User: A tryptophan lies among the mostly nonpolar residues of a site on the mannose-1-phosphate guanyltransferase C-terminal domain-containing protein from Rhabditida. How can a 64-residue minibinder be fitted to it?

Target sequence: MAECNNLFAFVLSGFWMDVGQPKDFLKGISLFLEHKRRTDPSFLSKGDSIHGNVLIDATASIGSNCRIGPNVVIGPRVRIEDGVCLRQCTILSDSIVRTHSWINQTIVGRKCSIGRWVRIENNCVIGDDVVVSDELYLNGAQVLPHKSISSNVPEPHIIM

Starting binder: ASIEEIESLFNIVIFQIRIRAYRRPGLSPRERRRLIRELRELIRSTRNRELRRRFRSQLKKEEA

A model of the two together, with the target as the first chain:
């Protein structure tokens, strides 16, 4: 039996083309990680700061006093500074999440810079090459690539 | 699941956000032109052929 272990192949087979919602992306990640936990648990990351299903690329760096998981993916060359809390989120390649930030139910694109003491939640999407200033709150923000965010987003909306 | 597959899924999310932004009433002519340019750039940089075709098809419908 040629098993396709790739949840994204299933998602790409025509189901999701009408739904491009961030919650569906994150659900797909959680299902994929649970599949790996059952079939190849050595695929998933382990460590004192890791809780539940987590996948951290070998080239990423994780600071001290972090809490990571469940259902977190951290891509290549990502830097997570001290005291960061991540849950239900995906951080794509070359991004940095600075000290004491808290990210939940969010997709962070490539080459992003997330400031210190930032809170991001509620199905945010952070496009590639976005800079988020220190001490901001983002609630359901959908930020297109190449933007700088210097004020709170207290209610869901698209930032273009 | 490779990083390329995750990034392809992310491209779909970004494409759909741009389409929703383009559909908004009250968009300035400059904002409209920028969104179209950005959608075309995303399409050109999308390596998966089937995904590129679907993006192109949807953009054509939105421009009509």
């Amino acid at each position: 039996m040629a098993e396709c272990n790739n949840l994204f192949a299933f998602v790409l087979s025509g189901f999701w083309m009408d739904v491009g919602q961030p919650k569906d992306f994150l659900k797909g990640i959680s299902l994929f990680l649970e599949h790996k936990r059952r079939t190849d648990p050595s695929f998933l990351s382990k460590g004192d700061s890791i809780h539940g299903n987590v996948l951290i690329d070998a080239t990423a760096s994780i600071g001290s006093n972090c809490r990571i998981g469940p259902n977190v993916v951290i891509g290549p060359r990502v830097r997570i500074e001290d005291g960061v809390c991540l849950r239900q989120c995906t951080i794509l390649s070359d991004s940095i999440v600075r000290t004491h930030s808290w990210i939940n139910q969010t997709i962070v694109g490539r080459k992003c810079s997330i400031g210190r003491w930032v809170r991001i939640e509620n199905n945010c999407v952070i496009g590639d090459d976005v800079v988020v200033s220190d001490e901001l709150y983002l609630n359901g923000a959908q930020v297109l690539p190449h933007k700088s965010i210097s004020s709170n987003v207290p209610e869901p909306h698209i930032i273009m | 699941a490779s990083i390329e597959e995750i990034e392809s899924l992310f491209n779909i999310v970004i494409f759909q956000i741009r389409i929703r932004a383009y559909r908004r009433p009250g968009l300035s002519p400059r904002e409209r032109r920028r969104l179209i340019r950005e959608l075309r750039e995303l399409i050109r940089s999308t390596r998966n052929r089937e995904l590129r075709r679907r993006f192109r098809s949807q953009l054509k419908k939105e421009e009509a």

Model: Each trial makes substitutions in the parent, the best binder so far. All structures and outcomes come from computer prediction, with nothing measured in an assay.

User: The first trial combines A1G, I14M and I17E. Binder A1 touches target F32, while on the first helix I14 meets target P145 and I17 sits against target V125, Q142, L144 and I158.

Model: Predicted binding is much weaker. G1 loses contact, M14 adds target G127, and E17 hydrogen-bonds to target Q142 but leaves the nonpolar cluster. A charge there is plausibly costly, though no substitution is isolated.

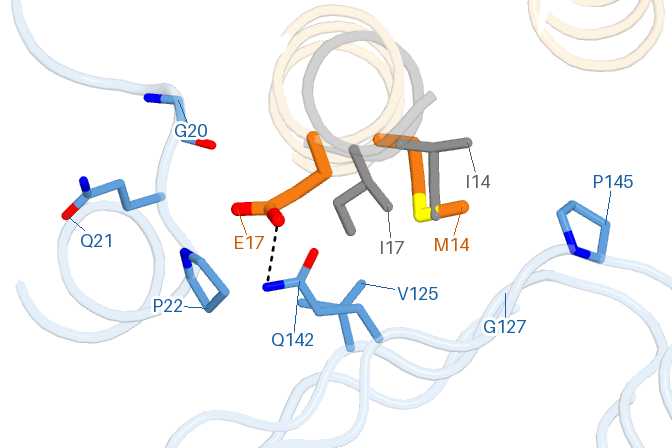
I17E and I14M near target V125, Q142 and P145, with old side chains gray, new ones orange and target residues blue. Dashes in these pictures mark polar contacts in a single prediction; a bond that most other predictions lack is treated as absent in the text.

User: What about L35I, where the second helix rests on target M160?

Model: The modelled interaction holds steady. Isoleucine keeps that contact, so either branched shape seems acceptable.

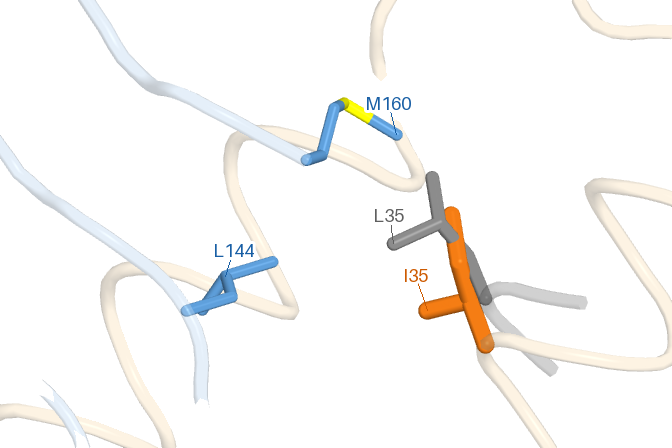
L35I beside target L144 and M160.

User: Next come I3Y, E7D and E31R. In the first helix, I3 touches target P76 and E7 forms a salt bridge with target R110. E31, in the second, has no lasting contact.

Model: This design is predicted to bind better and becomes the parent, with all three substitutions. Y3 covers target G75, P76 and L92 and hydrogen-bonds to the S93 backbone. D7 keeps the salt bridge and adds a backbone hydrogen bond to R110, while R31 makes no steady contact. The broader ring may help, but the credit cannot be divided.

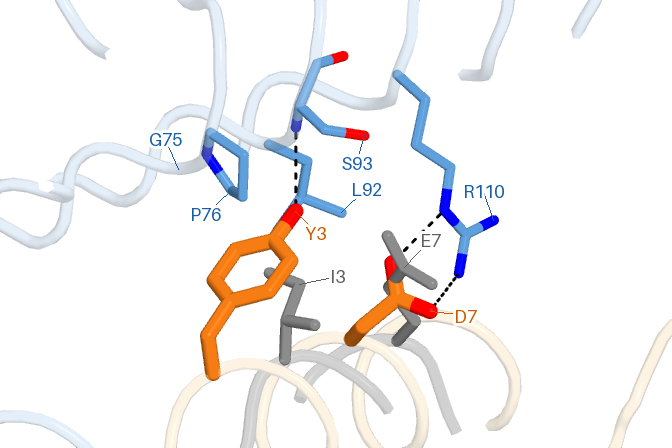
I3Y and E7D with target G75, P76, L92, S93 and R110.

User: And R24V? This loop arginine only grazes target I158 and M160.

Model: The modelled interaction gets much weaker. V24 has no stable contact, and such a small loss does not explain the drop. Arginine may support the binder's own loop shape.

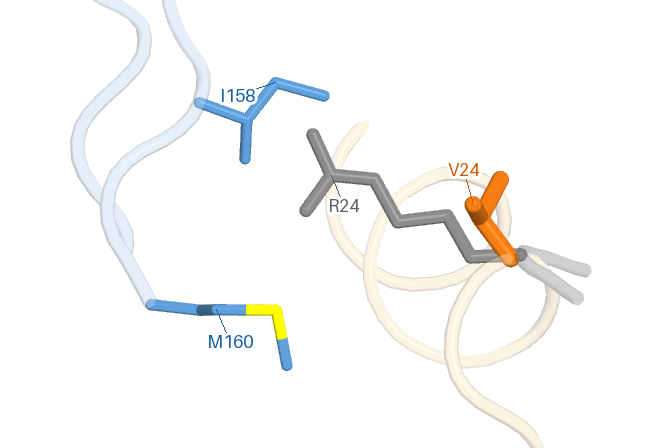
R24V near target I158 and M160.

User: How do N11L, A21L and L51W fare? Binder N11 hydrogen-bonds to target R110, A21 touches target M160, and L51, in the third helix, meets target W16.

Model: Together they weaken predicted binding. L11 loses the hydrogen bond, and W51 merely brushes target L12. L21 adds target L144 and I158, but those gains may not offset the losses, or leucine may crowd the spot.

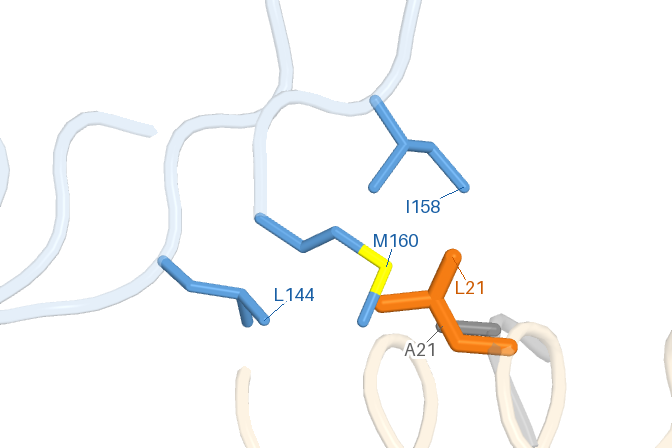
A21L against target L144, I158 and M160.

User: L9A shortens a binder leucine lying against target L7, V11 and F25. Does that matter?

Model: Predicted binding is about the same. Alanine retains only F25, suggesting that the other contacts are dispensable.

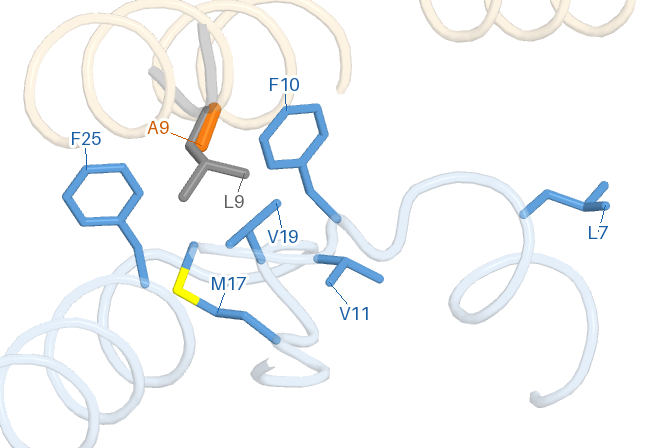
L9A with target L7, V11 and F25.

User: What of I12R, where the first helix touches target W16 and V19?

Model: The modelled interaction is essentially unchanged. R12 lies along target V19 and G20 and forms a salt bridge with D18, perhaps compensating for leaving W16.

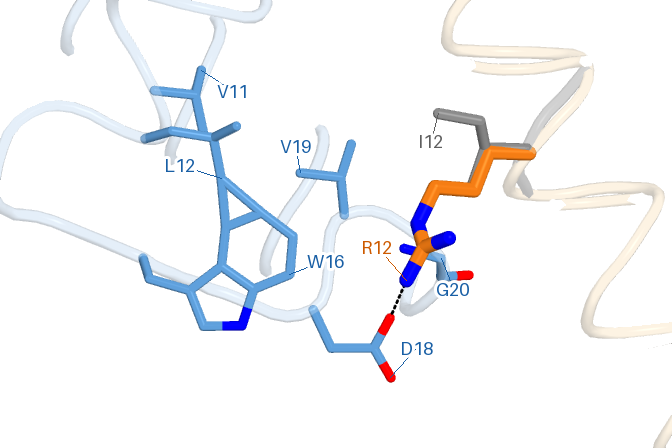
I12R near target W16, D18, V19 and G20.

User: Now Y3I, L51E and R54I. Binder Y3 engages target G75, P76, L92 and S93, while L51 and R54 both rest on target W16.

Model: The combination is predicted to bind worse. I3 keeps only P76, and neither E51 nor I54 holds on to the target. Losing the ring, the cover over W16, or both could be responsible.

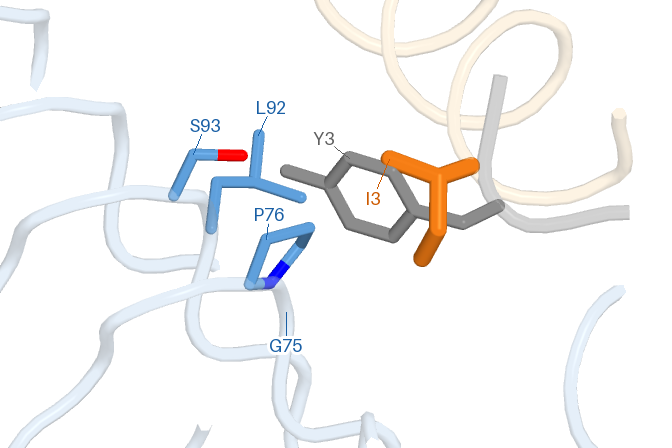
Y3I with target G75, P76, L92 and S93.

User: What happens with I17V, R18A and L27E? Binder I17 fills its nonpolar cluster, R18 lies on target L144 and P145, and loop residue L27 skims target M160.

Model: Predicted binding stays level. V17 loses target V125 but keeps Q142, L144 and I158. A18 hardly reaches L144, and E27 settles against M160. Valine probably preserves enough nonpolar contact, although opposing effects could cancel.

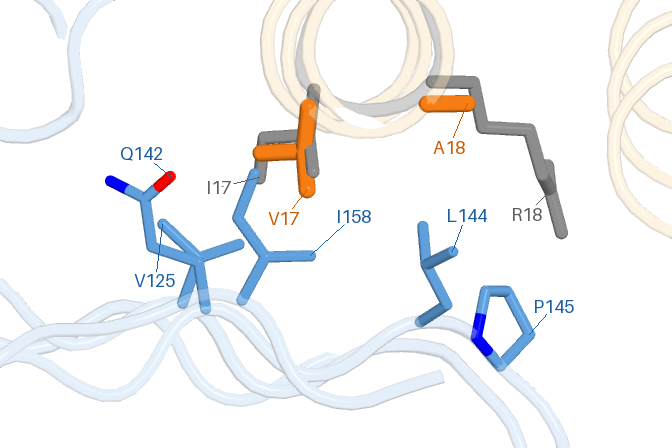
I17V and R18A near target V125, Q142, L144, P145 and I158.

User: And R54V alone, at the third helix's contact with target W16?

Model: There is no clear change in predicted binding. Valine still touches the tryptophan, so arginine's charge appears unnecessary here.

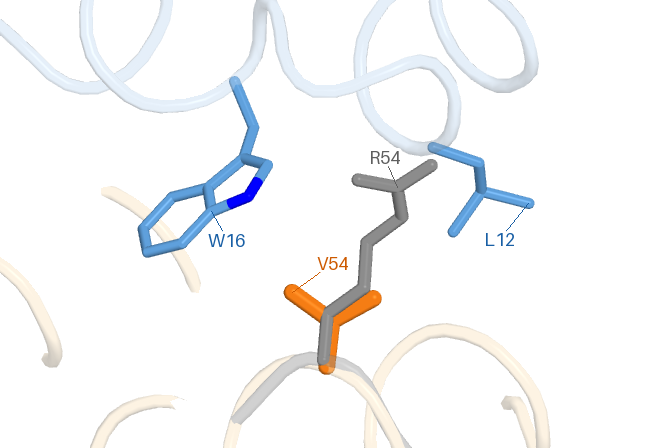
R54V beside target L12 and W16.

User: Consider F10I, R34Y and N48I. Binder F10 nestles among target L92, I107, G109 and V125. R34 sits near the like charge of target K147, and loop residue N48 brushes target F8 and L12.

Model: The modelled interaction gets weaker. I10 keeps L92 and I107 and gains target F25, but gives up G109 and V125. Y34 meets target L144 and K147 and hydrogen-bonds to the P145 backbone, while I48 loses contact. Removing the like charge looks helpful, so the missing ring is a reasonable, unproven suspect.

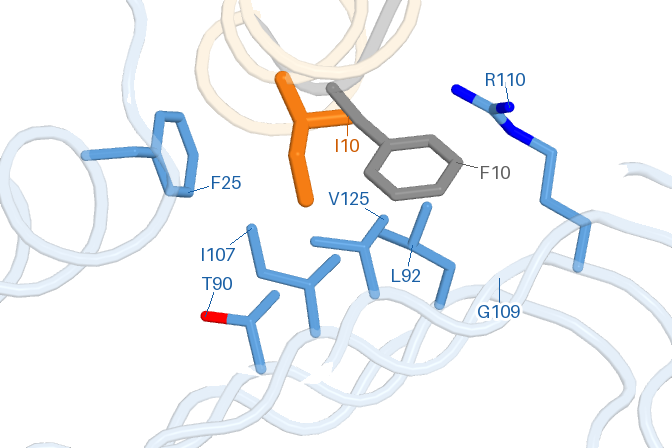
F10I among target F25, L92, I107, G109 and V125.

User: What does I12Y do in place of the isoleucine on target W16 and V19?

Model: It is predicted to bind worse. Y12 touches target V19 and G20 and leaves W16. Arginine also leaves W16, without a penalty, so perhaps the rigid ring fits poorly or lacks a compensating salt bridge.

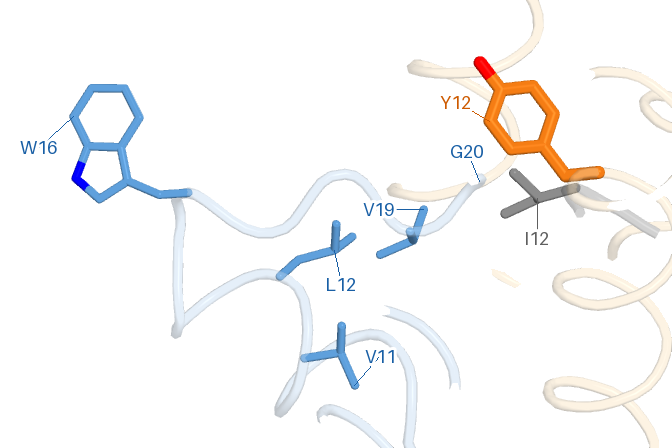
I12Y near target W16, V19 and G20.

User: Then S2G, E5Q and I12V? Binder S2 touches target F32 and F43, E5 meets target F8, and I12 again starts on W16 and V19.

Model: Predicted binding hardly moves. G2 loses its contacts, Q5 stays on F8, and V12 just grazes target G20. Neither the serine's contacts nor the glutamate's charge seems essential.

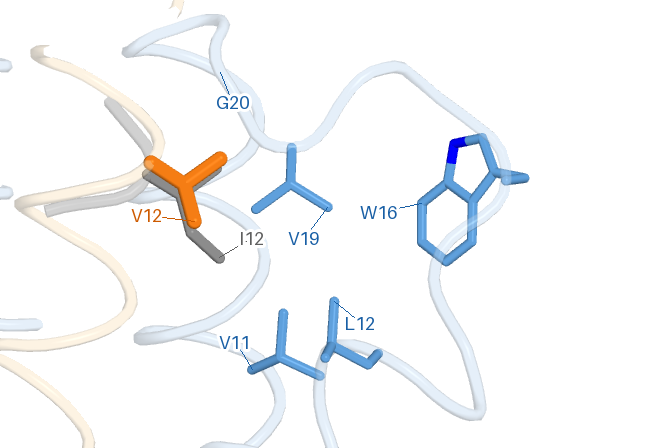
I12V with target W16, V19 and G20.

User: How about R18L alone? That first-helix arginine lies across target L144 and P145.

Model: Predicted binding is stronger, and L18 is carried into the new parent. It touches only L144, where a nonpolar side chain probably suits better than a charged one. Alanine, part of a neutral combination earlier, may be too short to benefit. Binder Y3 also shifts from target L92 and S93 toward L55 and D57, though a similar shift occurs in designs predicted to bind worse.

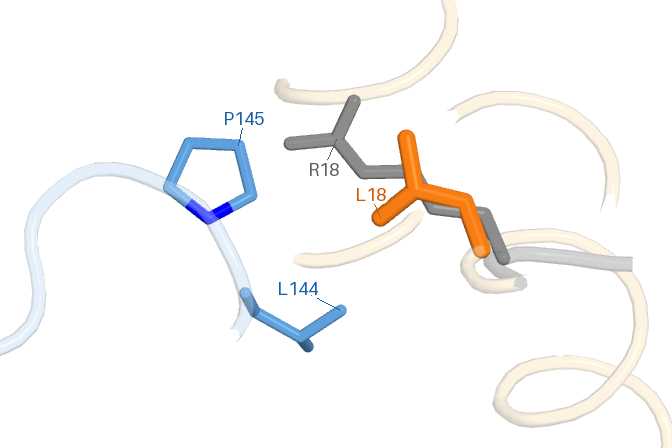
R18L beside target L144 and P145.

User: What about I12V by itself? In this parent, binder I12 touches only target V19.

Model: The modelled interaction is much the same. Valine meets target W16 instead, apparently an even exchange.

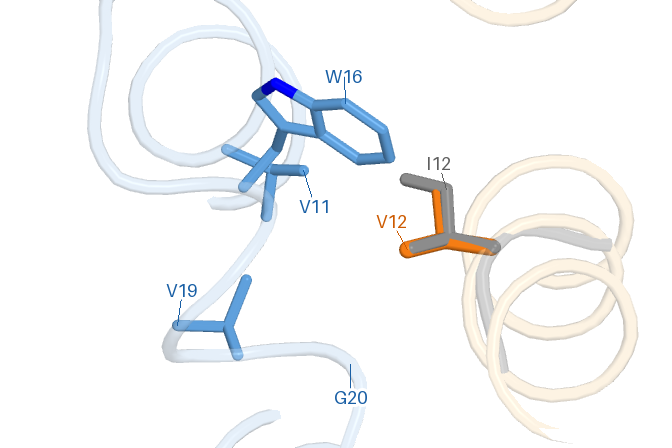
I12V near target W16 and V19.

User: And A21D, where the first helix's alanine rests on target M160?

Model: The design is predicted to bind far worse. D21 still touches M160, but binder I17 loses target I158. The likely cost is stripping water from a carboxylate beside nonpolar residues, with no positive partner.

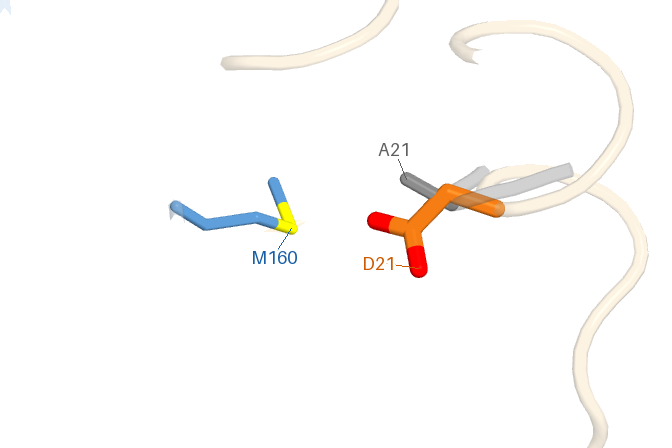
A21D against target M160.

User: What follows from E5R, F10I and Q16N? Binder E5 touches target N6, L7 and F8, hydrogen-bonding to the L7 backbone. F10 sits among target L92, I107, G109 and R110, and Q16 meets target G20.

Model: Predicted binding is much weaker. R5 trades its contacts for a hydrogen bond to target N5, and binder N16 bonds to the target's W16 backbone. I10 again slips from G109 toward F25. Both trials containing F10I fall behind, which suggests the ring matters, but neither isolates it.

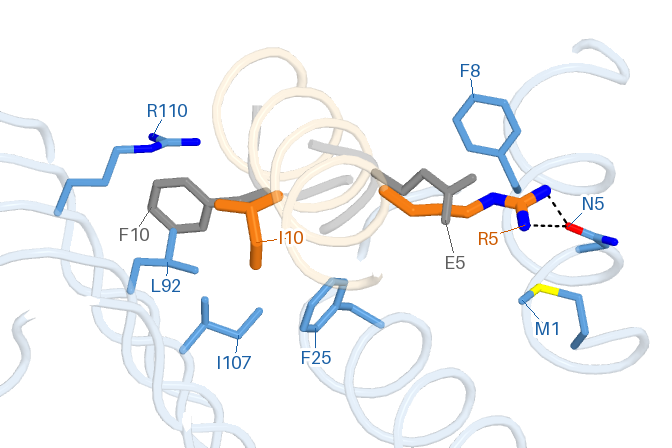
F10I and E5R with target N5, F8, F25, L92, I107 and R110.

User: What about Y3F? The binder's tyrosine covers target L55, D57, G75 and P76 and hydrogen-bonds to the D57 and I74 backbones.

Model: Predicted binding is comparable, so the parent stays. Phenylalanine loses both hydrogen bonds but keeps the packing and adds target V73 and I74. The ring seems to matter more than its hydroxyl.

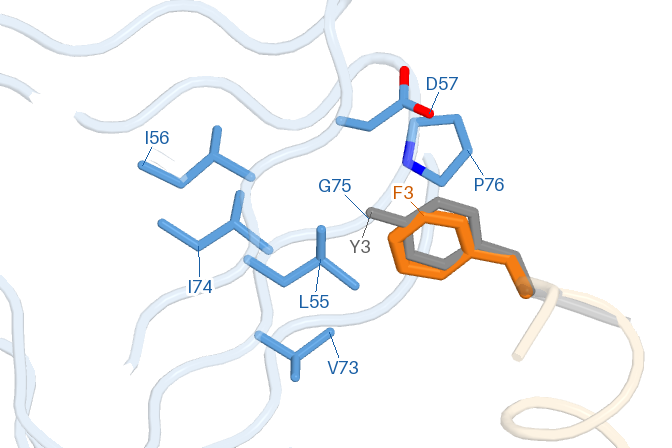
Y3F among target L55, D57, V73, I74, G75 and P76.

User: Which design is best overall, and what does this target want?

Model: The best carries I3Y, E7D, R18L and E31R. It is predicted to bind better than the start, with a confidently modelled interface.

Final binder: ASYEEIDSLFNIVIFQILIRAYRRPGLSPRRRRRLIRELRELIRSTRNRELRRRFRSQLKKEEA

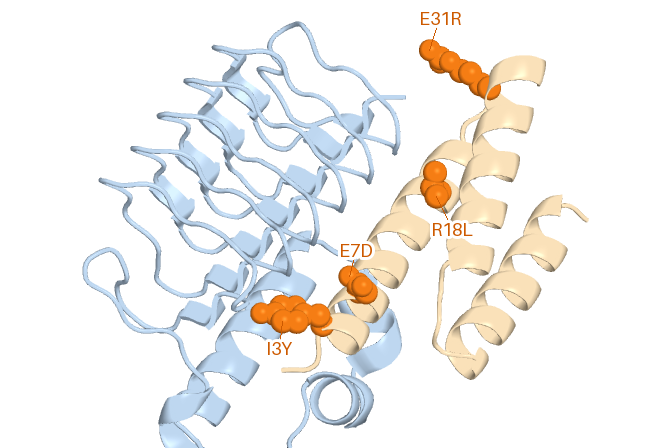
The final complex, with the target pale blue, the binder pale orange and side chains that differ from the start as orange spheres.

The predictions favor a largely nonpolar face along the binder's first helix. The clearest gain is leucine at position 18 against target L144. Combined substitutions also point to an aromatic ring at 3 over target G75 and P76, phenylalanine at 10 by target L92 and I107, and isoleucine or valine at 17 by target I158. Alanine suits position 21 beside target M160, and the best design engages target R110 through D7 and N11.

Binder positions 9, 35 and 54 accept the nonpolar replacements tried, and 12 accepts valine or arginine. The predictions argue against aspartate at 21, tyrosine at 12 and valine in place of R24, and less directly against glutamate at 17 or isoleucine at 10.